# Side-chain variants of a nanobody against an archaeal winged helix protein

A lone cysteine lay in a loop near the N-terminus of the target, an ArnR1-like winged helix-turn-helix domain-containing protein from a Nitrososphaerota archaeon. Its mostly nonpolar neighbours formed one part of the site, and helices bearing many charged side chains formed another. Every structure here was predicted, and every binding outcome was inferred from those predictions without measurement.

Target sequence: MLLPLEVCREVQSIPVRQGRTRRSYYEIAALIVSAASPERKTRLMYASRLNLDVLNKYLKSLIDNGLLTDDKASRTFKATPKGLQYLKAFQDYVAARQLFREKEKVMRSFLN

Starting nanobody sequence: EVQLVESGGGVVQPGRSLRLSCAASGFTFSNYYMHWVRQAPGKGLEWIGNISPLGTTNYNPSLKSLVTISRDDSTNTLYLQMNSLRAEDTAIYYCARAIFLFDDDPGSYGYFISWGKGTLVTVSS

The predicted pose of the binder on its target:
């Protein structure tokens, strides 16, 4: 599950970005997949902070790519094994990208 | 399967010190920021601090003089040292794994992606 860091009230020593942050398609897809364990559409709207029209576009894309299934009987969406693989790949990619940035910062600190 | 298992909690007298441990498995521990978060009875989550893959620590300013976070990548273990414990430090303490999404600046935007069940610390006479 992807739980925003801001759920902690006192994140003073980690800078919190002021103002609006633009979310990528990949982040939003990860939010939806992570919440679908399974989950109803209205809860997925809340988890992703999308309006219904935009959410429906994501749901269609994720189903078409095999990352979600639609259970019409229960009116829920569930992450597939491929969807869970995507979620892991997203998490690992972001962690690797951040490690790259940390190492770059160290390298640069030796030169002015 | 990702697991984070906290241990070391218990009943402790005020003024004493306590070290909590978190055993990590199911992911490459050395690649992730790791966090400590606590929840006192009836309260919201309070962030304690984190430690980067390279060992850089950041702390909640209100707790900075009382806590130390460290990691041992060879044993996949995260630690929280707490000193001069007070009754208000009574809480469930959680180990958490997180990712950050901003590339061009050390960012606070991101997500907790895994956490343990917590370990209870009770500071009481």
């Amino acid at each position: 599950m992807l739980l925003p860091l801001e759920v902690c009230r006192e994140v003073q020593s980690i800078p919190v970005r002021q103002g609006r942050t633009r979310r990528s398609y990949y982040e939003i897809a990860a939010l939806i997949v992570s919440a679908a364990s399974p989950e109803r559409k209205t809860r997925l709207m809340y988890a992703s902070r999308l309006n219904l029209d935009v959410l429906n576009k994501y749901l269609k894309s994720l189903i078409d790519n095999g990352l979600l299934t639609d259970d019409k009987a229960s009116r829920t969406f569930k992450a597939t094994p491929k969807g869970l693989q995507y979620l892991k790949a997203f998490q690992d990619y972001v962690a690797a990208r951040q490690l790259f940035r940390e190492k770059e910062k160290v390298m640069r600190s030796f030169l002015n | 399967e990702v697991q984070l298992v906290e241990s070391g909690g218990g009943v402790v007298q005020p003024g004493r010190s306590l070290r909590l441990s978190c055993a990590a498995s199911g992911f490459t521990f050395s690649n992730y920021y790791m966090h400590w978060v606590r929840q006192a009875p009836g309260k919201g989550l309070e962030w304690i601090g984190n430690i980067s893959p390279l060992g850089t620590t950041n702390y909640n300013p209100s707790l900075k003089s009382l806590v130390t976070i460290s990691r041992d990548d060879s044993t996949n273990t995260l630690y929280l040292q707490m000193n001069s414990l007070r009754a208000e430090d009574t809480a469930i303490y959680y180990c958490a794994r997180a990712i950050f999404l901003f590339d061009d600046d050390p960012g606070s935007y991101g997500y907790f992606i895994s956490w343990g069940k917590g370990t209870l610390v009770t500071v009481s006479s």

Residues were numbered sequentially along each chain, with no antibody numbering scheme, and belong to the nanobody unless marked as the target's. Each design was compared with the parent, the best design up to that point.

## Gln102 and Ile110

With glutamine in place of Phe102 and isoleucine in place of Gly110, both in CDR3, the design ranked lower. Phe102 had rested on target Thr21, and Gly110 had shared a backbone hydrogen bond with target Leu5. The variant could not be placed reliably, but a branched side chain may have crowded that bond.

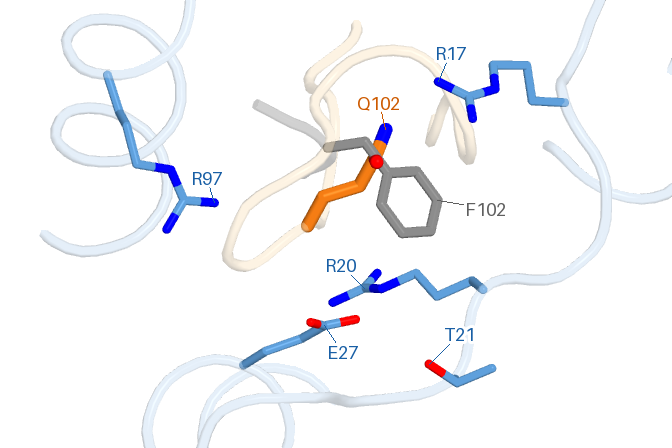
Glutamine (orange) in place of Phe102 (gray), with target Arg17, Arg20 and Thr21 (blue). Here and below, any dashes link polar atoms that lie close in one sampled model; only those that persist from model to model count as bonds in the text.

## Asp32 and Ile103

Aspartate in place of Tyr32 and isoleucine in place of Asp103 made binding far less likely, by the model. In CDR1, Tyr32 had hydrogen-bonded to target Asp92 and covered target Ala95, while Asp103 had met target Arg101. No dependable pose emerged, and repulsion between the new aspartate and target Asp92 was one possible cause.

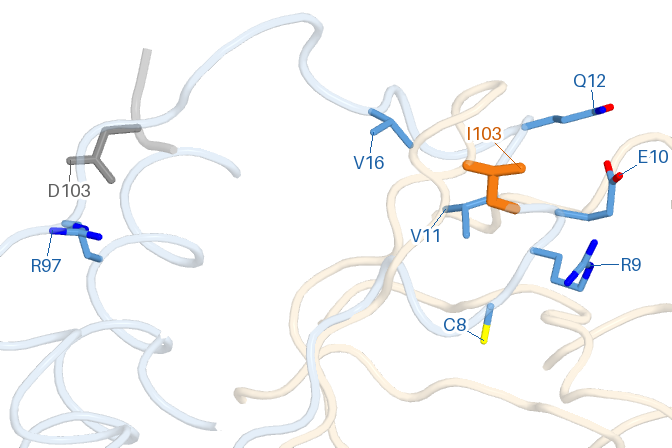
Isoleucine in place of Asp103, overlaid on the parent's pose, with target Val11, Val16 and Arg97.

## Tyr31 and Asn111

Tyrosine in place of Asn31, with asparagine in place of Tyr111, was predicted to be severely damaging. Asn31 had only grazed the site, whereas Tyr111 had nestled among target Leu2, Leu3, Pro4 and Leu31 and hydrogen-bonded to target Glu27. Asparagine was probably too small and polar for that space, although the pose was uncertain.

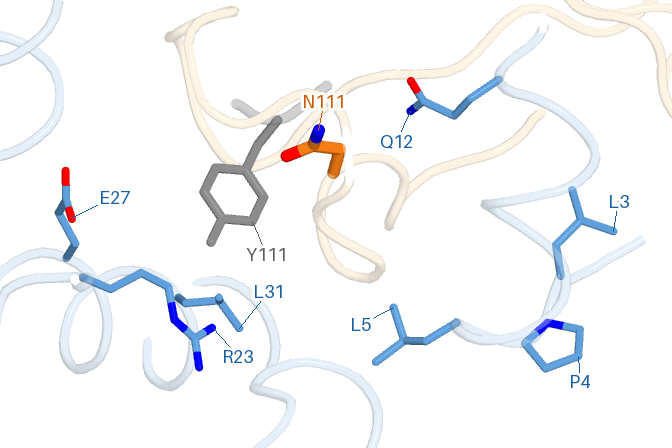
Asparagine in place of Tyr111, with target Leu3, Pro4, Glu27 and Leu31.

## Ile31 and Gln54

The design with isoleucine in place of Asn31 and glutamine in place of Leu54 ranked far lower. Leu54, in CDR2, had lain against target Glu102 and Lys103. Without a trustworthy pose, these modest contacts did not explain so large a fall.

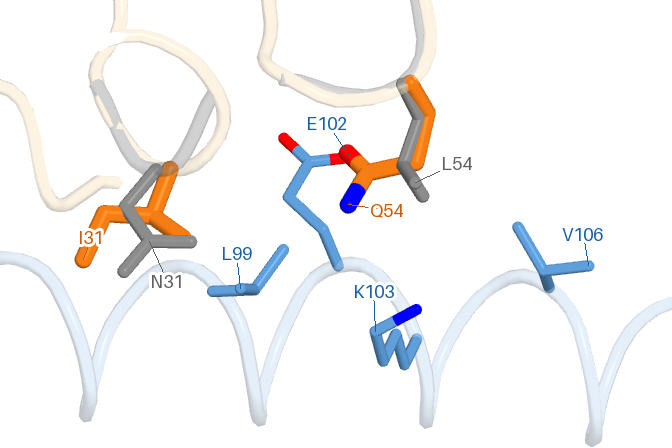
Glutamine in place of Leu54 and isoleucine in place of Asn31, overlaid on the parent's pose, with target Leu99, Glu102 and Lys103.

## Thr54 and Tyr112

Threonine in place of Leu54 and tyrosine in place of Phe112 were predicted to be tolerated, leaving the rank about level. Thr54 hydrogen-bonded to target Glu102 and touched target Val106. Tyr112 kept the backbone bond to target Leu3 and the packing against target Leu5, Val7 and Cys8, suggesting that either ring fitted. Neither swap was carried forward.

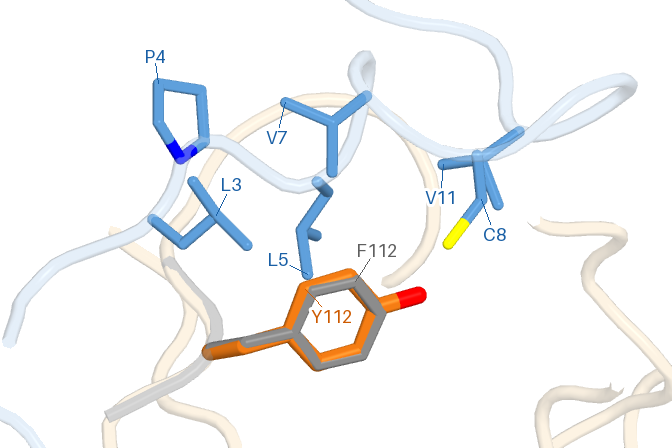
Tyrosine in place of Phe112, with target Leu5, Val7 and Cys8.

## Gly108 and His111

A much weaker binder was expected from glycine in place of Ser108 and histidine in place of Tyr111. Ser108 had touched target Val16. The pose was unresolved, but glycine may have loosened the loop, and histidine's smaller, more polar ring may have suited the target's leucines poorly.

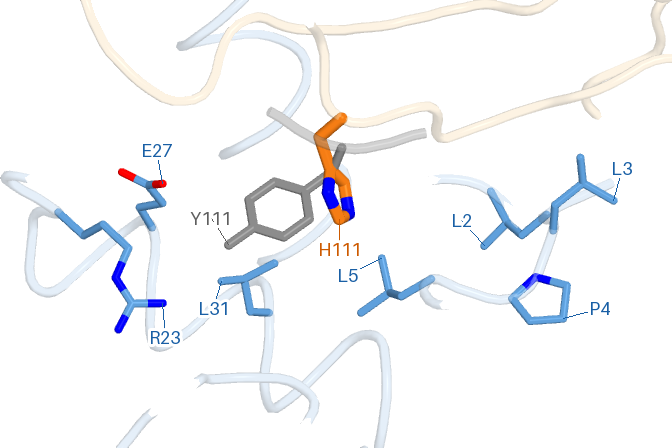
Histidine in place of Tyr111, with target Leu2, Glu27 and Leu31.

## Ser50 and Asp101

With serine in place of Asn50 and aspartate in place of Leu101, the nanobody was predicted to bind worse. Asn50 had made no lasting contact, but Leu101 had leaned on target Glu27 and Val94. A carboxylate there could have repelled the glutamate, though no reliable structure supported this.

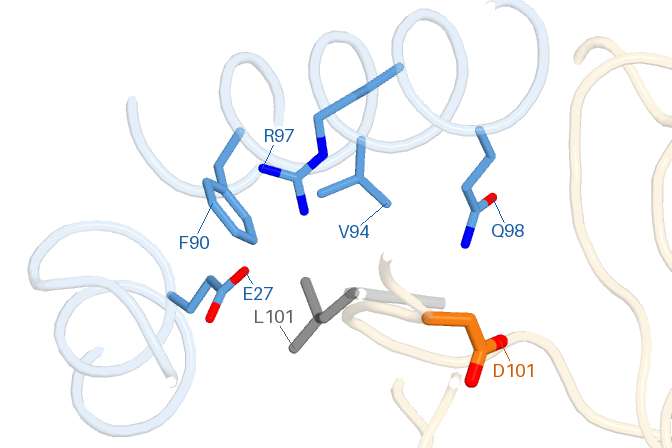
Aspartate in place of Leu101, with target Glu27, Val94 and Arg97.

## Tyr100 and Ser105

Tyrosine in place of Phe100 and serine in place of Asp105 were predicted to be advantageous, and this design became the parent. Tyr100 sat against target Leu5 and Gln98 as phenylalanine had, and neither residue at 105 held a steady contact. Framework Trp47 lost touch with target Ile14. The contacts left the gain unexplained.

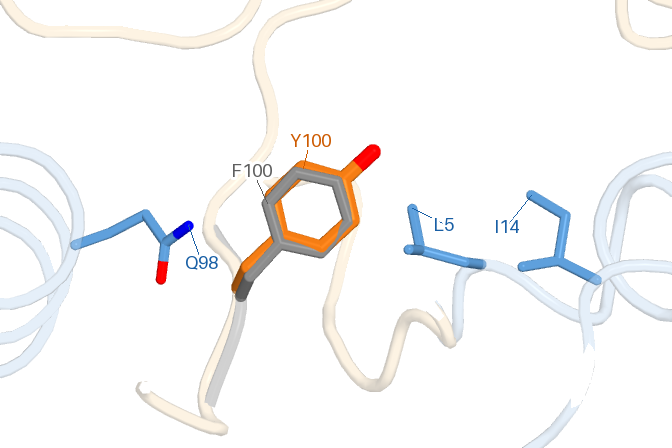
Tyrosine in place of Phe100, with target Leu5, Ile14 and Gln98.

## Trp102 and Asn109

Tryptophan in place of Phe102, paired with asparagine in place of Tyr109, ranked lower. In the new parent, Phe102 had lain against target Arg17 and Arg20, and Tyr109 had hydrogen-bonded to target Glu27. Tryptophan merely brushed the surface, and asparagine, perhaps too short, found no steady partner.

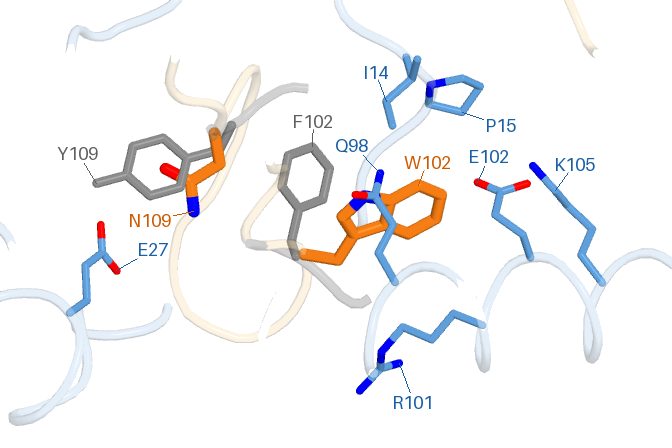
Tryptophan in place of Phe102 and asparagine in place of Tyr109, with target Ile14, Glu27 and Arg101.

## Asp102 and Asn111

Binding was far less likely, by the model, with aspartate in place of Phe102 and asparagine in place of Tyr111. The swaps removed one ring from the target's arginines and another from its N-terminal leucines, and no credible pose remained. The earlier Asn111 design had fared similarly, casting suspicion on that swap.

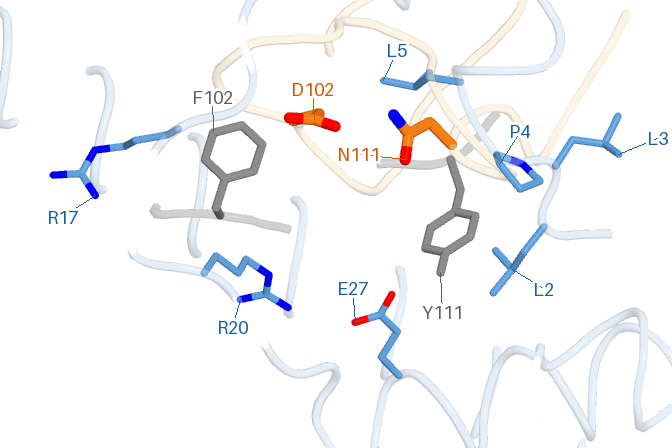
Asparagine in place of Tyr111 and aspartate in place of Phe102, overlaid on the parent's pose, with target Leu2, Arg20 and Glu27.

## Asp105 and Pro113

Aspartate in place of Ser105 and proline in place of Ile113 ranked far below the parent. Ile113 had contacted target Leu2 and Gln91. The variant lacked a dependable pose, whereas the starting design had docked with Asp105, so proline was the likelier cause, perhaps by distorting the backbone beside Phe112.

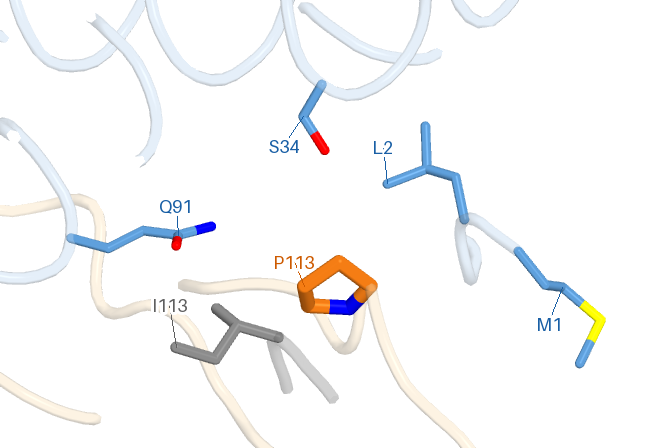
Proline in place of Ile113, with target Leu2 and Gln91.

## His31 and Phe100

Histidine in place of Asn31, with phenylalanine in place of Tyr100, was predicted to bind much worse. Asn31 had only skimmed target Ala95 and Leu99, and Phe100 had earlier matched tyrosine's packing. With the pose uncertain, contacts offered no explanation, although every design that altered Asn31 fell steeply.

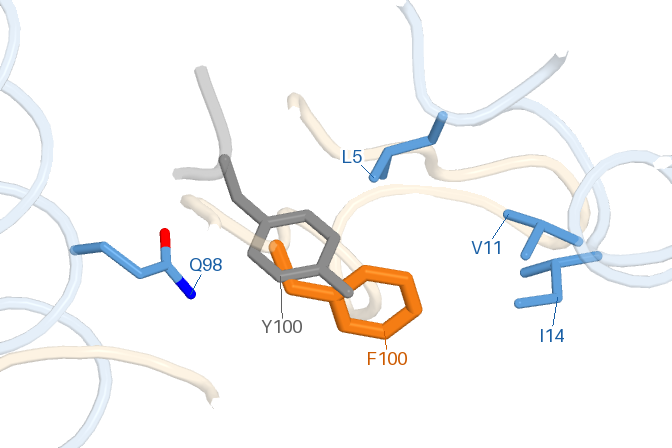
Phenylalanine in place of Tyr100, overlaid on the parent's pose, with target Leu5 and Gln98.

## Pro108 and Pro110

Prolines in place of Ser108 and Gly110 were predicted to be highly damaging. Ser108 had scarcely reached target Ile14, but Gly110 had paired with the backbone of target Leu5. Proline restricts the backbone and has no amide hydrogen, so it may have prevented this pairing; no convincing complex was obtained.

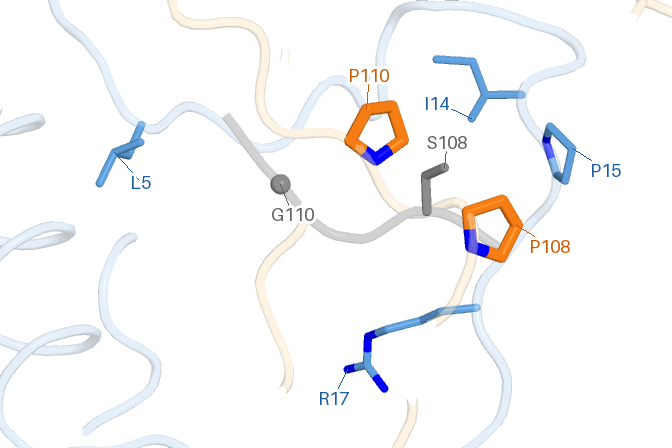
Prolines in place of Ser108 and Gly110, with target Leu5 and Ile14.

## Tyr53 and Glu103

Tyrosine in place of Pro53 and glutamate in place of Asp103 were expected to give a far weaker binder. Asp103 had formed a salt bridge with target Arg101, which glutamate hardly touched despite its equal charge. Tyr53 kept proline's contact with target Leu99, but Leu54 lost target Glu102 and Lys103, possibly displaced by the ring.

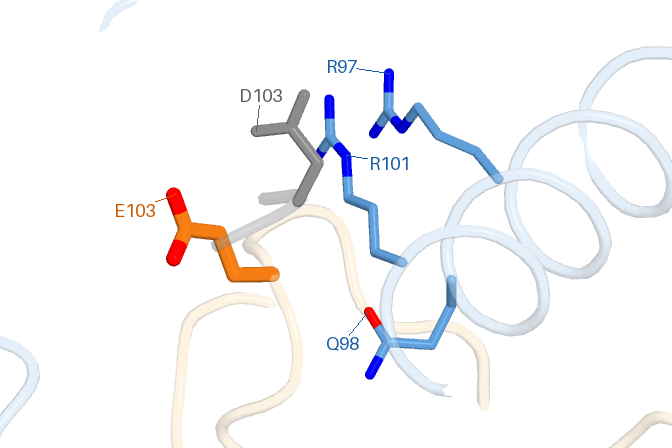
Glutamate in place of Asp103, with target Arg97, Gln98 and Arg101.

## Leu111 and Val113

The rank dropped sharply with leucine in place of Tyr111 and valine in place of Ile113. Both original residues had touched target Leu2. The variant's placement was unreliable, but leucine could not reproduce tyrosine's hydrogen bond to target Glu27, hinting that hydrophobicity alone was insufficient at 111.

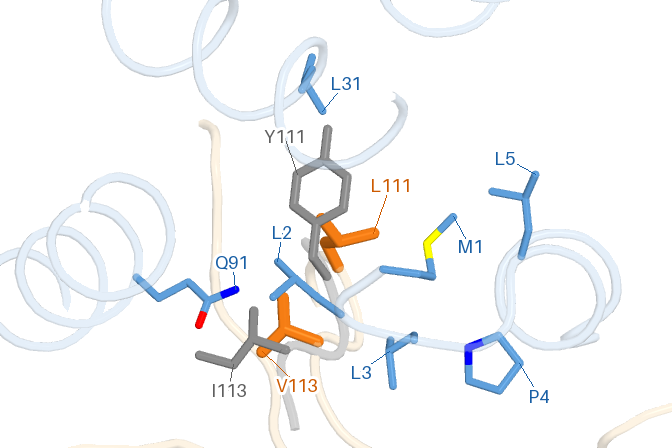
Leucine in place of Tyr111 and valine in place of Ile113, with target Leu2, Leu31 and Gln91.

## Asp102 and Val113

With aspartate in place of Phe102 and valine in place of Ile113, the design ranked higher and became the parent. Position 102 exchanged packing on target Arg17 and Arg20 for a backbone hydrogen bond to target Arg101, and its charge plausibly suited this basic region. Valine kept isoleucine's partners. Tyr32 gained hydrogen bonds to the backbone of target Gln91 and Asp92, and Trp47 regained target Ile14. Neither swap could be credited alone, but their earlier poor showings now pointed more firmly to the accompanying loss of Tyr111.

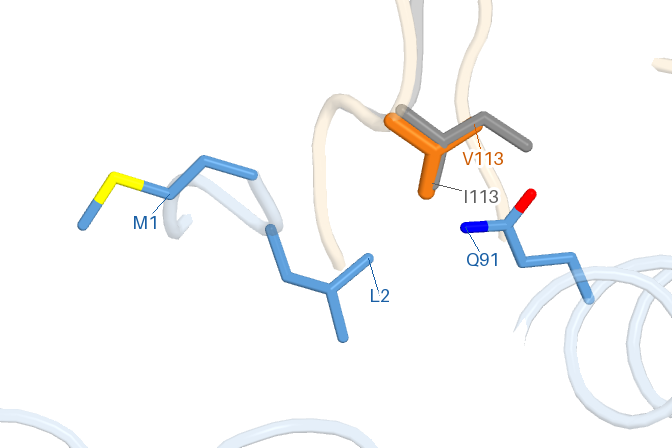
Valine in place of Ile113, with target Met1, Leu2 and Gln91.

## Tyr53 and Leu112

Much worse binding was predicted for tyrosine in place of Pro53 and leucine in place of Phe112. Leu112 retained the backbone bond to target Leu3 but no longer reached target Val7 or Cys8, and framework Val37 also lost that cysteine. Tyr53 added hydrogen bonds to the backbone of target Gln98 and Leu99, yet Leu54 again lost packing. Either swap could have been responsible.

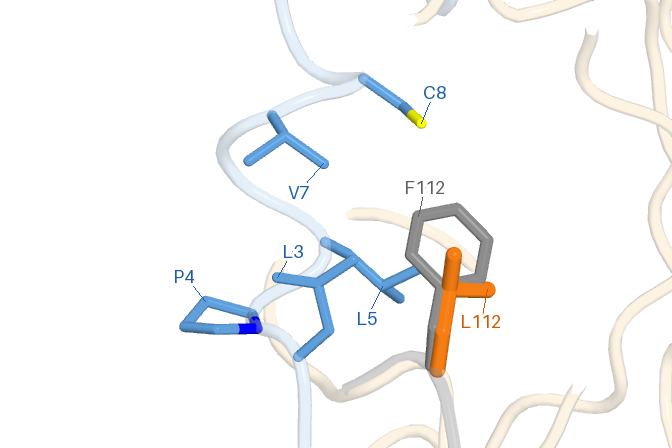
Leucine in place of Phe112, with target Leu3, Val7 and Cys8.

## The resulting design and its interface

The best design combined Tyr100, Asp102, Ser105 and Val113. It ranked far above the start, and its interface was predicted with moderate confidence.

Final sequence: EVQLVESGGGVVQPGRSLRLSCAASGFTFSNYYMHWVRQAPGKGLEWIGNISPLGTTNYNPSLKSLVTISRDDSTNTLYLQMNSLRAEDTAIYYCARAIYLDDDSPGSYGYFVSWGKGTLVTVSS

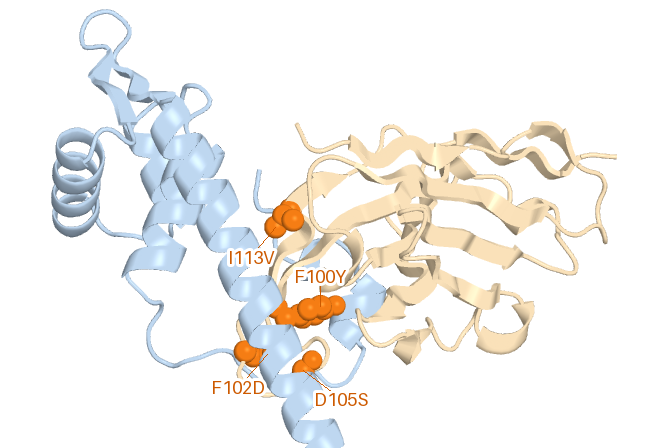
The final complex, with the target pale blue, the nanobody pale orange and side chains differing from the start as orange spheres.

Because the swaps came in pairs, preferences at single positions remained inferences. The predictions favored a CDR3 that paired with the backbone of the target's N-terminal segment and covered its nonpolar side chains. This meant glycine at 110, tyrosine at 111, phenylalanine or tyrosine at 112, and valine or isoleucine at 113. Tyr109 and Tyr111 both hydrogen-bonded to target Glu27, with nonpolar Leu101 alongside, while framework Val37 and Leu45 covered target Cys8.

Along the target's C-terminal helix, the predictions favored Tyr32, Tyr100 and a compact Pro53, with aspartates at 102 and 103 facing the arginines. In the final model, Asp103 formed salt bridges with target Arg20 and Arg101, and the small, neutral Ser105 hydrogen-bonded to target Gln98 and Glu102. The predictions disfavored designs that replaced Tyr111 or Asn31, introduced prolines between 108 and 113, put tyrosine at 53, or set acidic side chains beside target Glu27 or Asp92.